Fitting a small helical binder to a hotdog domain

This site asks a binder to satisfy several kinds of chemistry at once. A largely polar helix lies beside loops that mix acidic side chains with greasy ones, so covering the nonpolar patches risks stripping water from charged groups that then need new partners. The target is an A-factor biosynthesis hotdog domain-containing protein from Gammaproteobacteria, possibly just one domain of it.

The target sequence: MNLSENVSEKFQLWTKEFNTAPPPRLDKKLVHKYLAENVFVSRVESLGTEQPDSFISQLAFESNHTFFFEHPLDHVPGLMLIEAGRQATIAISHLFLDVPYECVFIVNKLNTEFNIFAELELPVFLIGTVRNKRYQHGNLYEFQSEGNFIQGEQSIGFMNGIATLYHKSEYQHLRAV

The starting binder, 77 residues long: GMSYEELTIELNREFLEVVRSQPPEERQELRRALREIRQLVRRLAKASGEEARELKREIREKARDFLEDLREARRRR

Predicted complex (target, then binder):
């Protein structure tokens, strides 16, 4: 695992905070959800000037979620981790990449692998890096993201992808008949 | 020495090292024990006086027992 000393210190701090007073979930609008129970991210921060395109996210899961736990499980399902990663990426885009809330996100490529079960009793963190940002007329319209899921300072899997951003009018035109 | 928040981080690490190799019933028992300690630490964060002293004693006892359970589980791996 390629975890920097700075990231490890952040992990310890956020784990301490989780053990005493866990943070609330993000505003559902930041992750493009209608129902608050479908928000799986509690916070996102930039990793600072040494890693300006890298971000750490704290993920949050409830084992009573009707869709993801329709079959009872004692760990976080991989598809739930993928959705949390998608949400973290959207939040990063709005908070740090100047993406307007009305933009439509289209996932063009998604590659993922989960090697270790994610335990429900402990926080899961996502270290995400945005790469290959492309702009048109000053507007971000495509980027690559790379994400590493961490629990207990150990990598449990990854999620990499390419996203295209459409302004609302562009999307309406694209889908017009 | 170690603060109670630092203790829980240590317990989390030890738990993760062991839990994934355990049968389901043992995993559930370990989860229950860890959850209980975490809840006591959360209560301690808001407690004072005699309640804080009682919580500290209870946390130390439960953490000691939990670490012993983890050591035994590790031997069975």
């Amino acid at each position: 695992m390629n975890l920097s000393e700075n990231v490890s210190e952040k992990f310890q701090l956020w784990t301490k905070e989780f053990n005493t007073a866990p943070p609330p979930r993000l505003d559902k609008k930041l992750v493009h959800k209608y129902l608050a129970e479908n928000v799986f991210v509690s916070r996102v921060e930039s990793l600072g000037t040494e890693q300006p395109d890298s971000f750490i996210s704290q993920l949050a899961f409830e084992s009573n979620h009707t869709f993801f736990f329709e079959h009872p499980l004692d760990h976080v399902p991989g598809l739930m981790l993928i959705e949390a990663g998608r949400q973290a990426t959207i939040a990063i885009s709005h908070l740090f990449l100047d993406v307007p809330y009305e933009c439509v996100f289209i996932v063009n490529k998604l590659n993922t692998e989960f090697n270790i079960f994610a335990e429900l009793e402990l926080p899961v963190f996502l270290i995400g890096t945005v790469r290959n940002k492309r702009y048109q007329h000053g507007n971000l319209y495509e980027f690559q993201s790379e994400g590493n899921f961490i629990q207990g300072e150990q990598s449990i899997g990854f999620m990499n992808g390419i996203a295209t951003l459409y302004h609302k009018s562009e999307y309406q035109h694209l889908r017009a008949v | 020495g170690m603060s109670y928040e630092e203790l829980t981080i240590e317990l989390n690490r030890e738990f993760l090292e062991v839990v994934r190799s355990q049968p389901p019933e043992e995993r559930q028992e370990l989860r229950r024990a860890l959850r209980e300690i975490r809840q006591l630490v959360r209560r301690l964060a808001k407690a004072s006086g005699e309640e804080a002293r009682e919580l500290k004693r209870e946390i130390r006892e439960k953490a000691r027992d939990f670490l012993e359970d983890l050591r035994e589980a590790r031997r069975r791996r």

Every structure and effect described here comes from computational prediction, with nothing measured. The binder's first two helices face the target. Each candidate changes the binder and is compared with the baseline, the best design so far.

With tyrosine in place of both Val19 and Arg35, predicted binding falls. In the baseline, Val19 rests against the target's Glu119, and Arg35 forms a salt bridge with its Glu121. The candidate has no reliable placement, so crowding by the rings and loss of the charge pair are only possible explanations. The baseline stays.

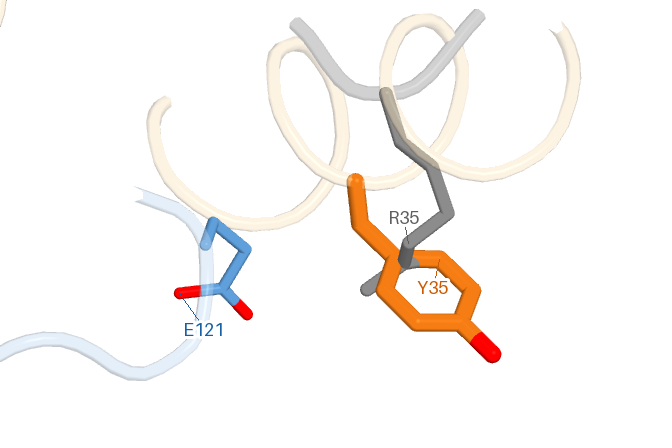
Tyrosine in place of Arg35 near the target's Glu121, with the old side chain gray, the new one orange and target residues blue, as in all close-ups. Dashes in these pictures mark polar contacts in a single prediction; some don't hold up in repeat predictions, and the text doesn't count them.

Leucine in place of Ile9, with arginine in place of Glu54, improves predicted binding. Isoleucine lies against the target's Thr15 and Lys16, while leucine here keeps only Thr15. Position 54, on the third helix, makes no steady contact either way. The binder's Leu34 and Val41 newly reach the target's Leu122 and Asn19, respectively, suggesting a small resettling, although its Thr8 loses a hydrogen bond. Both changes enter the baseline.

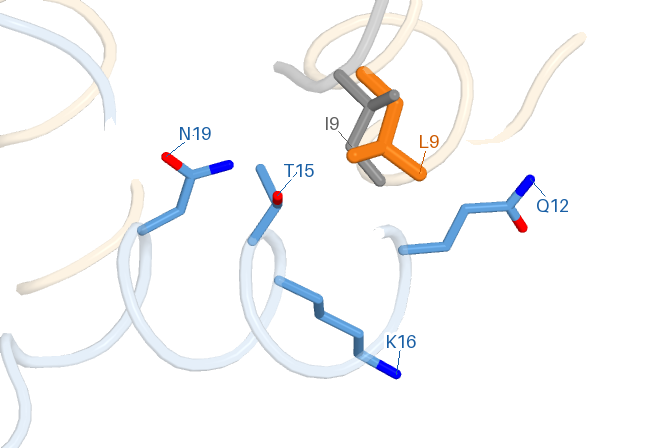
Leucine in place of Ile9, with the target's Gln12, Thr15, Lys16 and Asn19.

Once methionine replaces Arg35 and glutamate replaces Arg71, the modelled interaction is strengthened. Methionine gives up the salt bridge to the target's Glu121 but still lies against that residue, so a flexible, uncharged chain seems sufficient here. Position 71 has no steady contact before or after, and the credit cannot be divided. Both are kept.

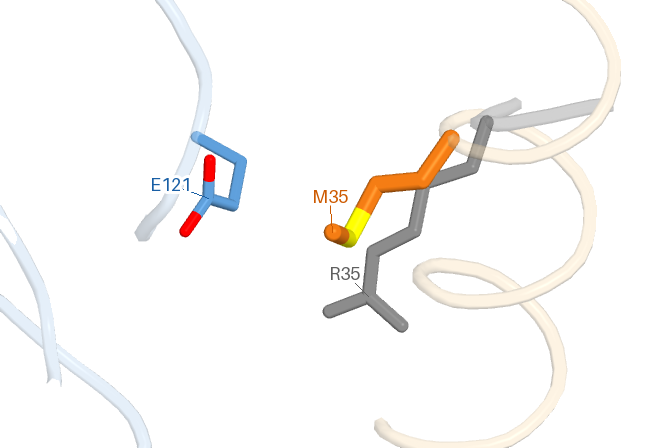
Methionine in place of Arg35, beside the target's Glu121.

If glycine is put in place of Leu11, binding is predicted to go down. Leucine has no steady target contact, yet with glycine the binder sits differently, and this position grazes the target's Asn115 and Ile116. Removing a side chain may alter how the first helix settles. The baseline is unchanged.

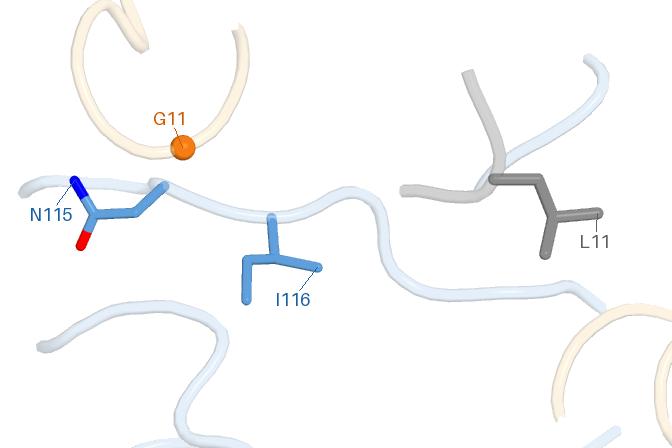
Glycine in place of Leu11 near the target's Asn115 and Ile116, with the old binder overlaid on the new pose.

With arginine in place of Glu14, predicted binding rises. Neither side chain touches the target steadily, so contacts do not explain the gain. A more positive binder might suit the acidic loops from a distance. Arg14 is carried forward.

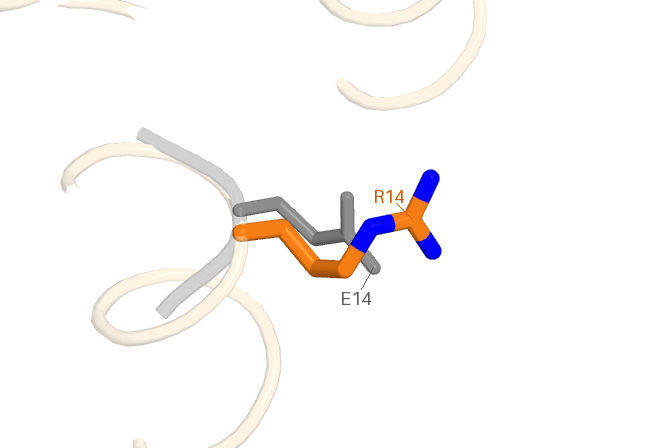
Arginine in place of Glu14, with no target residue close enough to draw.

Tyrosine in place of Thr8, with glutamine in place of Arg20, sharply reduces predicted binding. In the baseline, Thr8 hydrogen-bonds to the target's Asn19, while Arg20 lies along its Ile116 and hydrogen-bonds to its Gln151 and Gln154. The candidate finds no dependable position. Glutamine may be too short to span those partners, or tyrosine too bulky, and neither is kept.

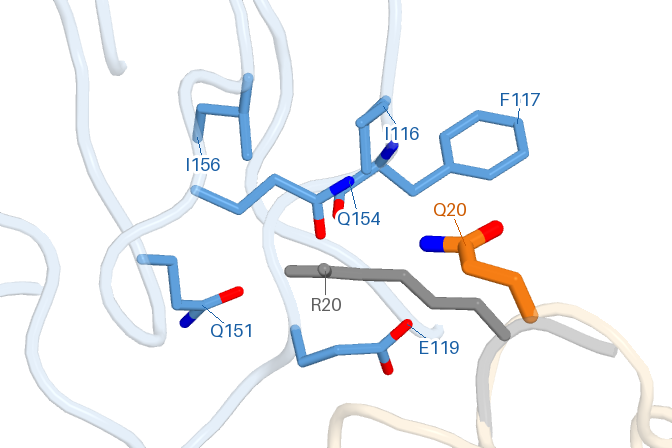
Glutamine in place of Arg20, overlaid on the earlier pose, with the target's Ile116, Phe117, Glu119, Gln151, Gln154 and Ile156.

Once isoleucine replaces both Val19 and Val41, the modelled interaction is badly undermined. Val19 meets the target's Glu119, and Val41 just brushes its Asn19 and Thr20. Each gains only one carbon, yet no convincing complex emerges. Space may be tight at one or both positions, and the valines stay.

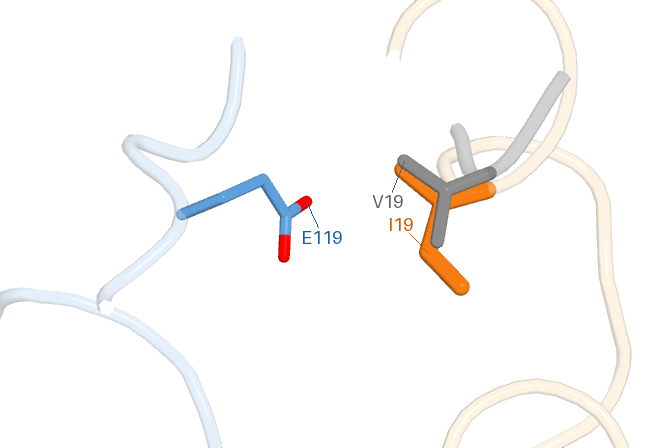
Isoleucine in place of Val19, beside the target's Glu119.

If leucine replaces Phe15 and phenylalanine replaces Val41, binding is expected to go down. Leucine preserves the contact with the target's Leu122, and the new ring at 41 settles against its Thr20, but the binder's Thr8 loses its hydrogen bond to the target's Asn19. Thinner cover over the greasy patch or a nudge from the ring could be responsible. The baseline holds.

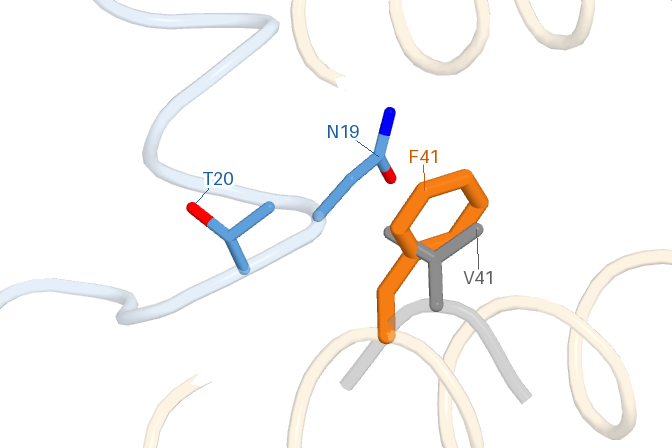
Phenylalanine in place of Val41, with the target's Asn19 and Thr20.

With asparagine in place of Leu9 and histidine in place of Arg31, predicted binding falls steeply. In this baseline, Leu9 covers the target's Gln12, Thr15 and Lys16, and Arg31 pairs with its Glu119 while leaning on its Leu120 and Glu121. The candidate cannot be placed with confidence and is dropped. It plausibly gives up both a nonpolar contact and a charge pair, since histidine is short and mostly neutral.

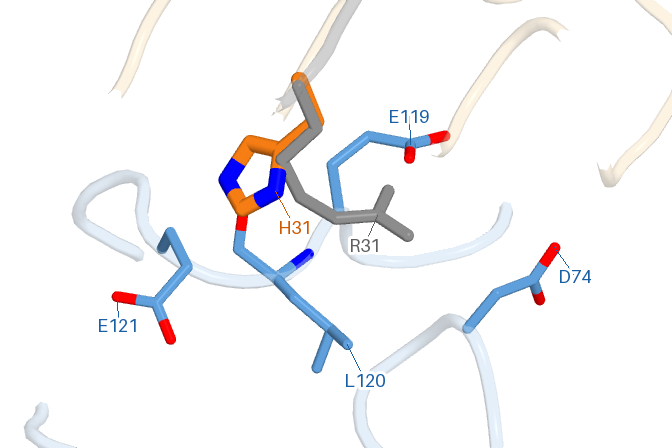
Histidine in place of Arg31, overlaid on the earlier pose, with the target's Asp74, Glu119, Leu120 and Glu121.

Histidine in place of Arg31, now with tyrosine in place of Arg38, greatly reduces predicted binding. Besides the Arg31 contacts, this puts at risk a bridge between two parts of the site: Arg38 touches the target's Phe18 and Asn19 and engages both the backbone and the carboxylate of its Glu121. No reliable arrangement appears, and both arginines remain. Histidine is common to two large losses, which makes it suspect without isolating it.

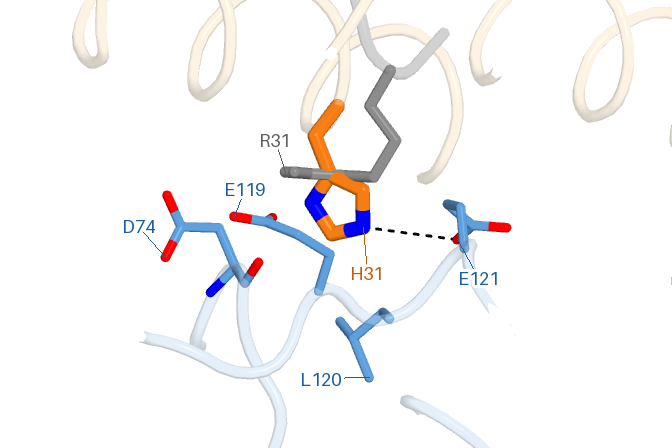
Histidine in place of Arg31, with the target's Asp74, Glu119, Leu120 and Glu121.

Once tryptophan replaces Leu9, the modelled interaction is severely undermined. The ring keeps the target's Gln12 and Thr15 but trades its Lys16 for its Glu153. As this change comes alone, the loss belongs to position 9, which seems to suit a medium aliphatic chain better than a broad ring. Leucine stays.

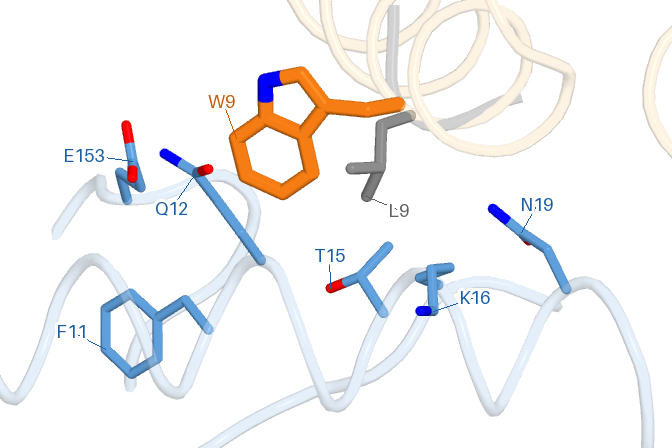
Tryptophan in place of Leu9, with the target's Phe11, Gln12, Thr15, Lys16, Asn19 and Glu153.

If isoleucine replaces Glu5 and tryptophan replaces Phe15, binding is predicted to go far down. Glu5 lies against the target's Lys16 and Thr20, where an acid suits the nearby positive charge, and Phe15 covers its Leu122. With no trustworthy complex to inspect, lost polarity and excess bulk are both possible causes. Neither change is retained.

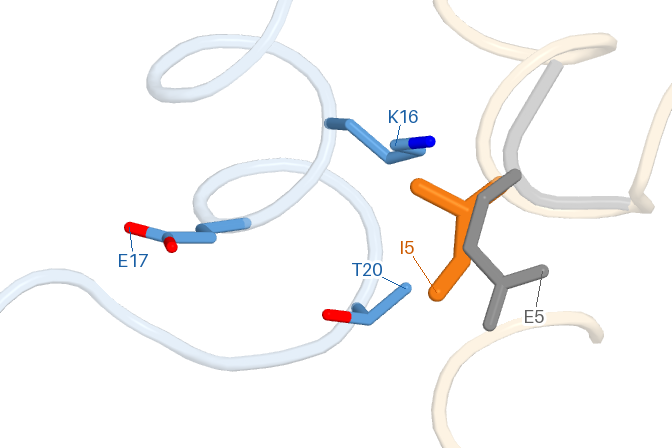
Isoleucine in place of Glu5, overlaid on the earlier pose, with the target's Lys16, Glu17 and Thr20.

With leucine in place of Asn12 and isoleucine in place of Arg20, predicted binding falls sharply. Asn12 touches the target's Leu122, so leucine might seem a natural match, but isoleucine cannot reproduce the hydrogen bonds from Arg20 to the target's glutamines. The candidate's placement is uncertain, and the baseline stands. Both replacements of Arg20 accompany large losses, though each has a companion change.

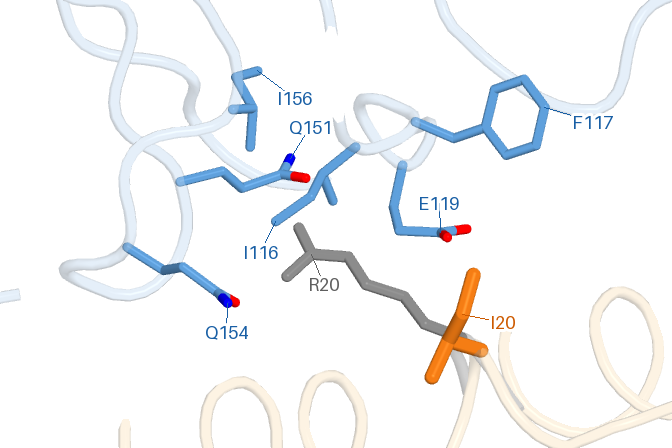
Isoleucine in place of Arg20, overlaid on the earlier pose, with the target's Ile116, Phe117, Glu119, Gln151, Gln154 and Ile156.

Glutamine in place of Arg27, with glutamate in place of Arg38, greatly reduces predicted binding. These arginines form salt bridges with the target's Asp74 and Glu121, respectively. No dependable complex forms, probably because one charge pair vanishes while the other turns into a repulsion. The baseline keeps both arginines.

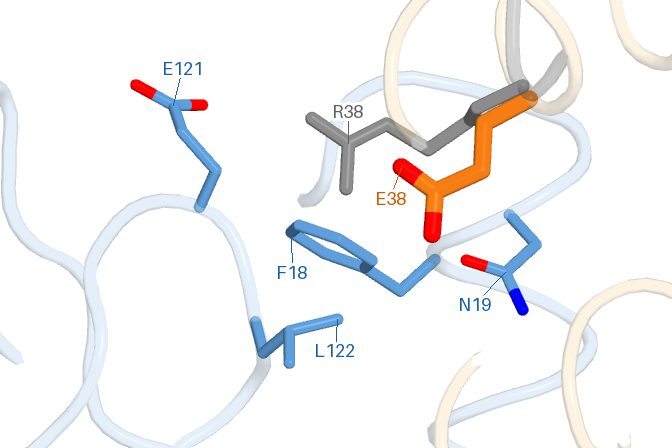
Glutamate in place of Arg38, overlaid on the earlier pose, with the target's Phe18, Asn19, Glu121 and Leu122.

Once glycine replaces Leu11 and threonine replaces Val41, the modelled interaction is greatly strengthened. Gly11 makes no steady contact. Threonine, about valine's size but carrying a hydroxyl, rests against the target's Asn19, which valine only brushes. The binder's Arg31 regains a salt bridge to the target's Asp74 and its Arg20 reaches the target's Glu119, while its Thr8 lets go of the target's Asn19. Glycine alone lowers predicted binding in an earlier baseline lacking Arg14, so threonine is a plausible contributor, but the gain may depend on the combination. Both changes are kept.

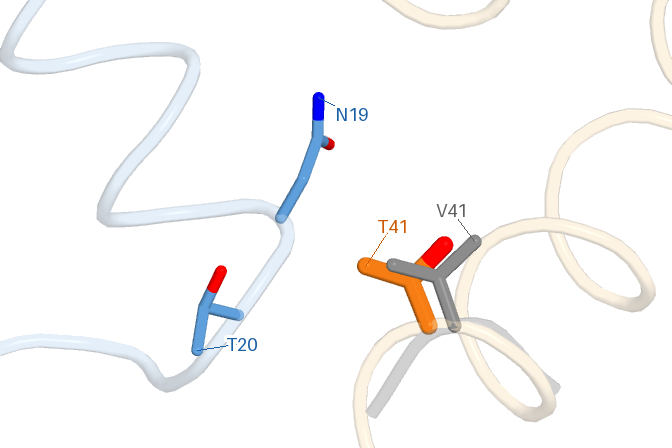
Threonine in place of Val41, with the target's Asn19 and Thr20.

This candidate is the best overall, predicted to bind far better than the start, with a confidently modelled interface. It carries Leu9, Gly11, Arg14, Met35, Thr41, Arg54 and Glu71.

The final binder sequence: GMSYEELTLEGNRRFLEVVRSQPPEERQELRRALMEIRQLTRRLAKASGEEARRLKREIREKARDFLEDLEEARRRR

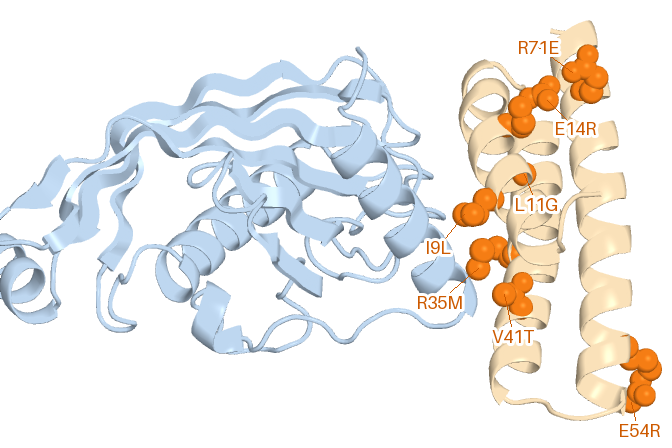
The whole final complex, with the target pale blue, the binder pale orange and side chains that differ from the start as orange spheres.

The predictions favor long, positive side chains facing this target's acidic loops. The binder's Arg27 and Arg31 engage the target's Asp74, with Arg31 also pairing with its Glu119 and Glu121. The binder's Arg20 links the target's Ile116, Glu119 and Gln151, while Arg38 and Arg42 hydrogen-bond to the target's backbone. Between them, the binder's Asn12, Phe15 and Leu16 cover the target's Leu122.

Around these anchors, the predictions favor modest side chains on the binder: leucine at 9, valine at 19, flexible methionine at 35 and small, polar threonine at 41. They argue against tryptophan at 9 and, less directly because those changes come in pairs, against added bulk at 15, 19 or 41 and against shortening, neutralizing or reversing the arginines at 20, 27, 31 and 38. Positions without steady contacts also matter in the models, so they are best judged in the company of the other changes.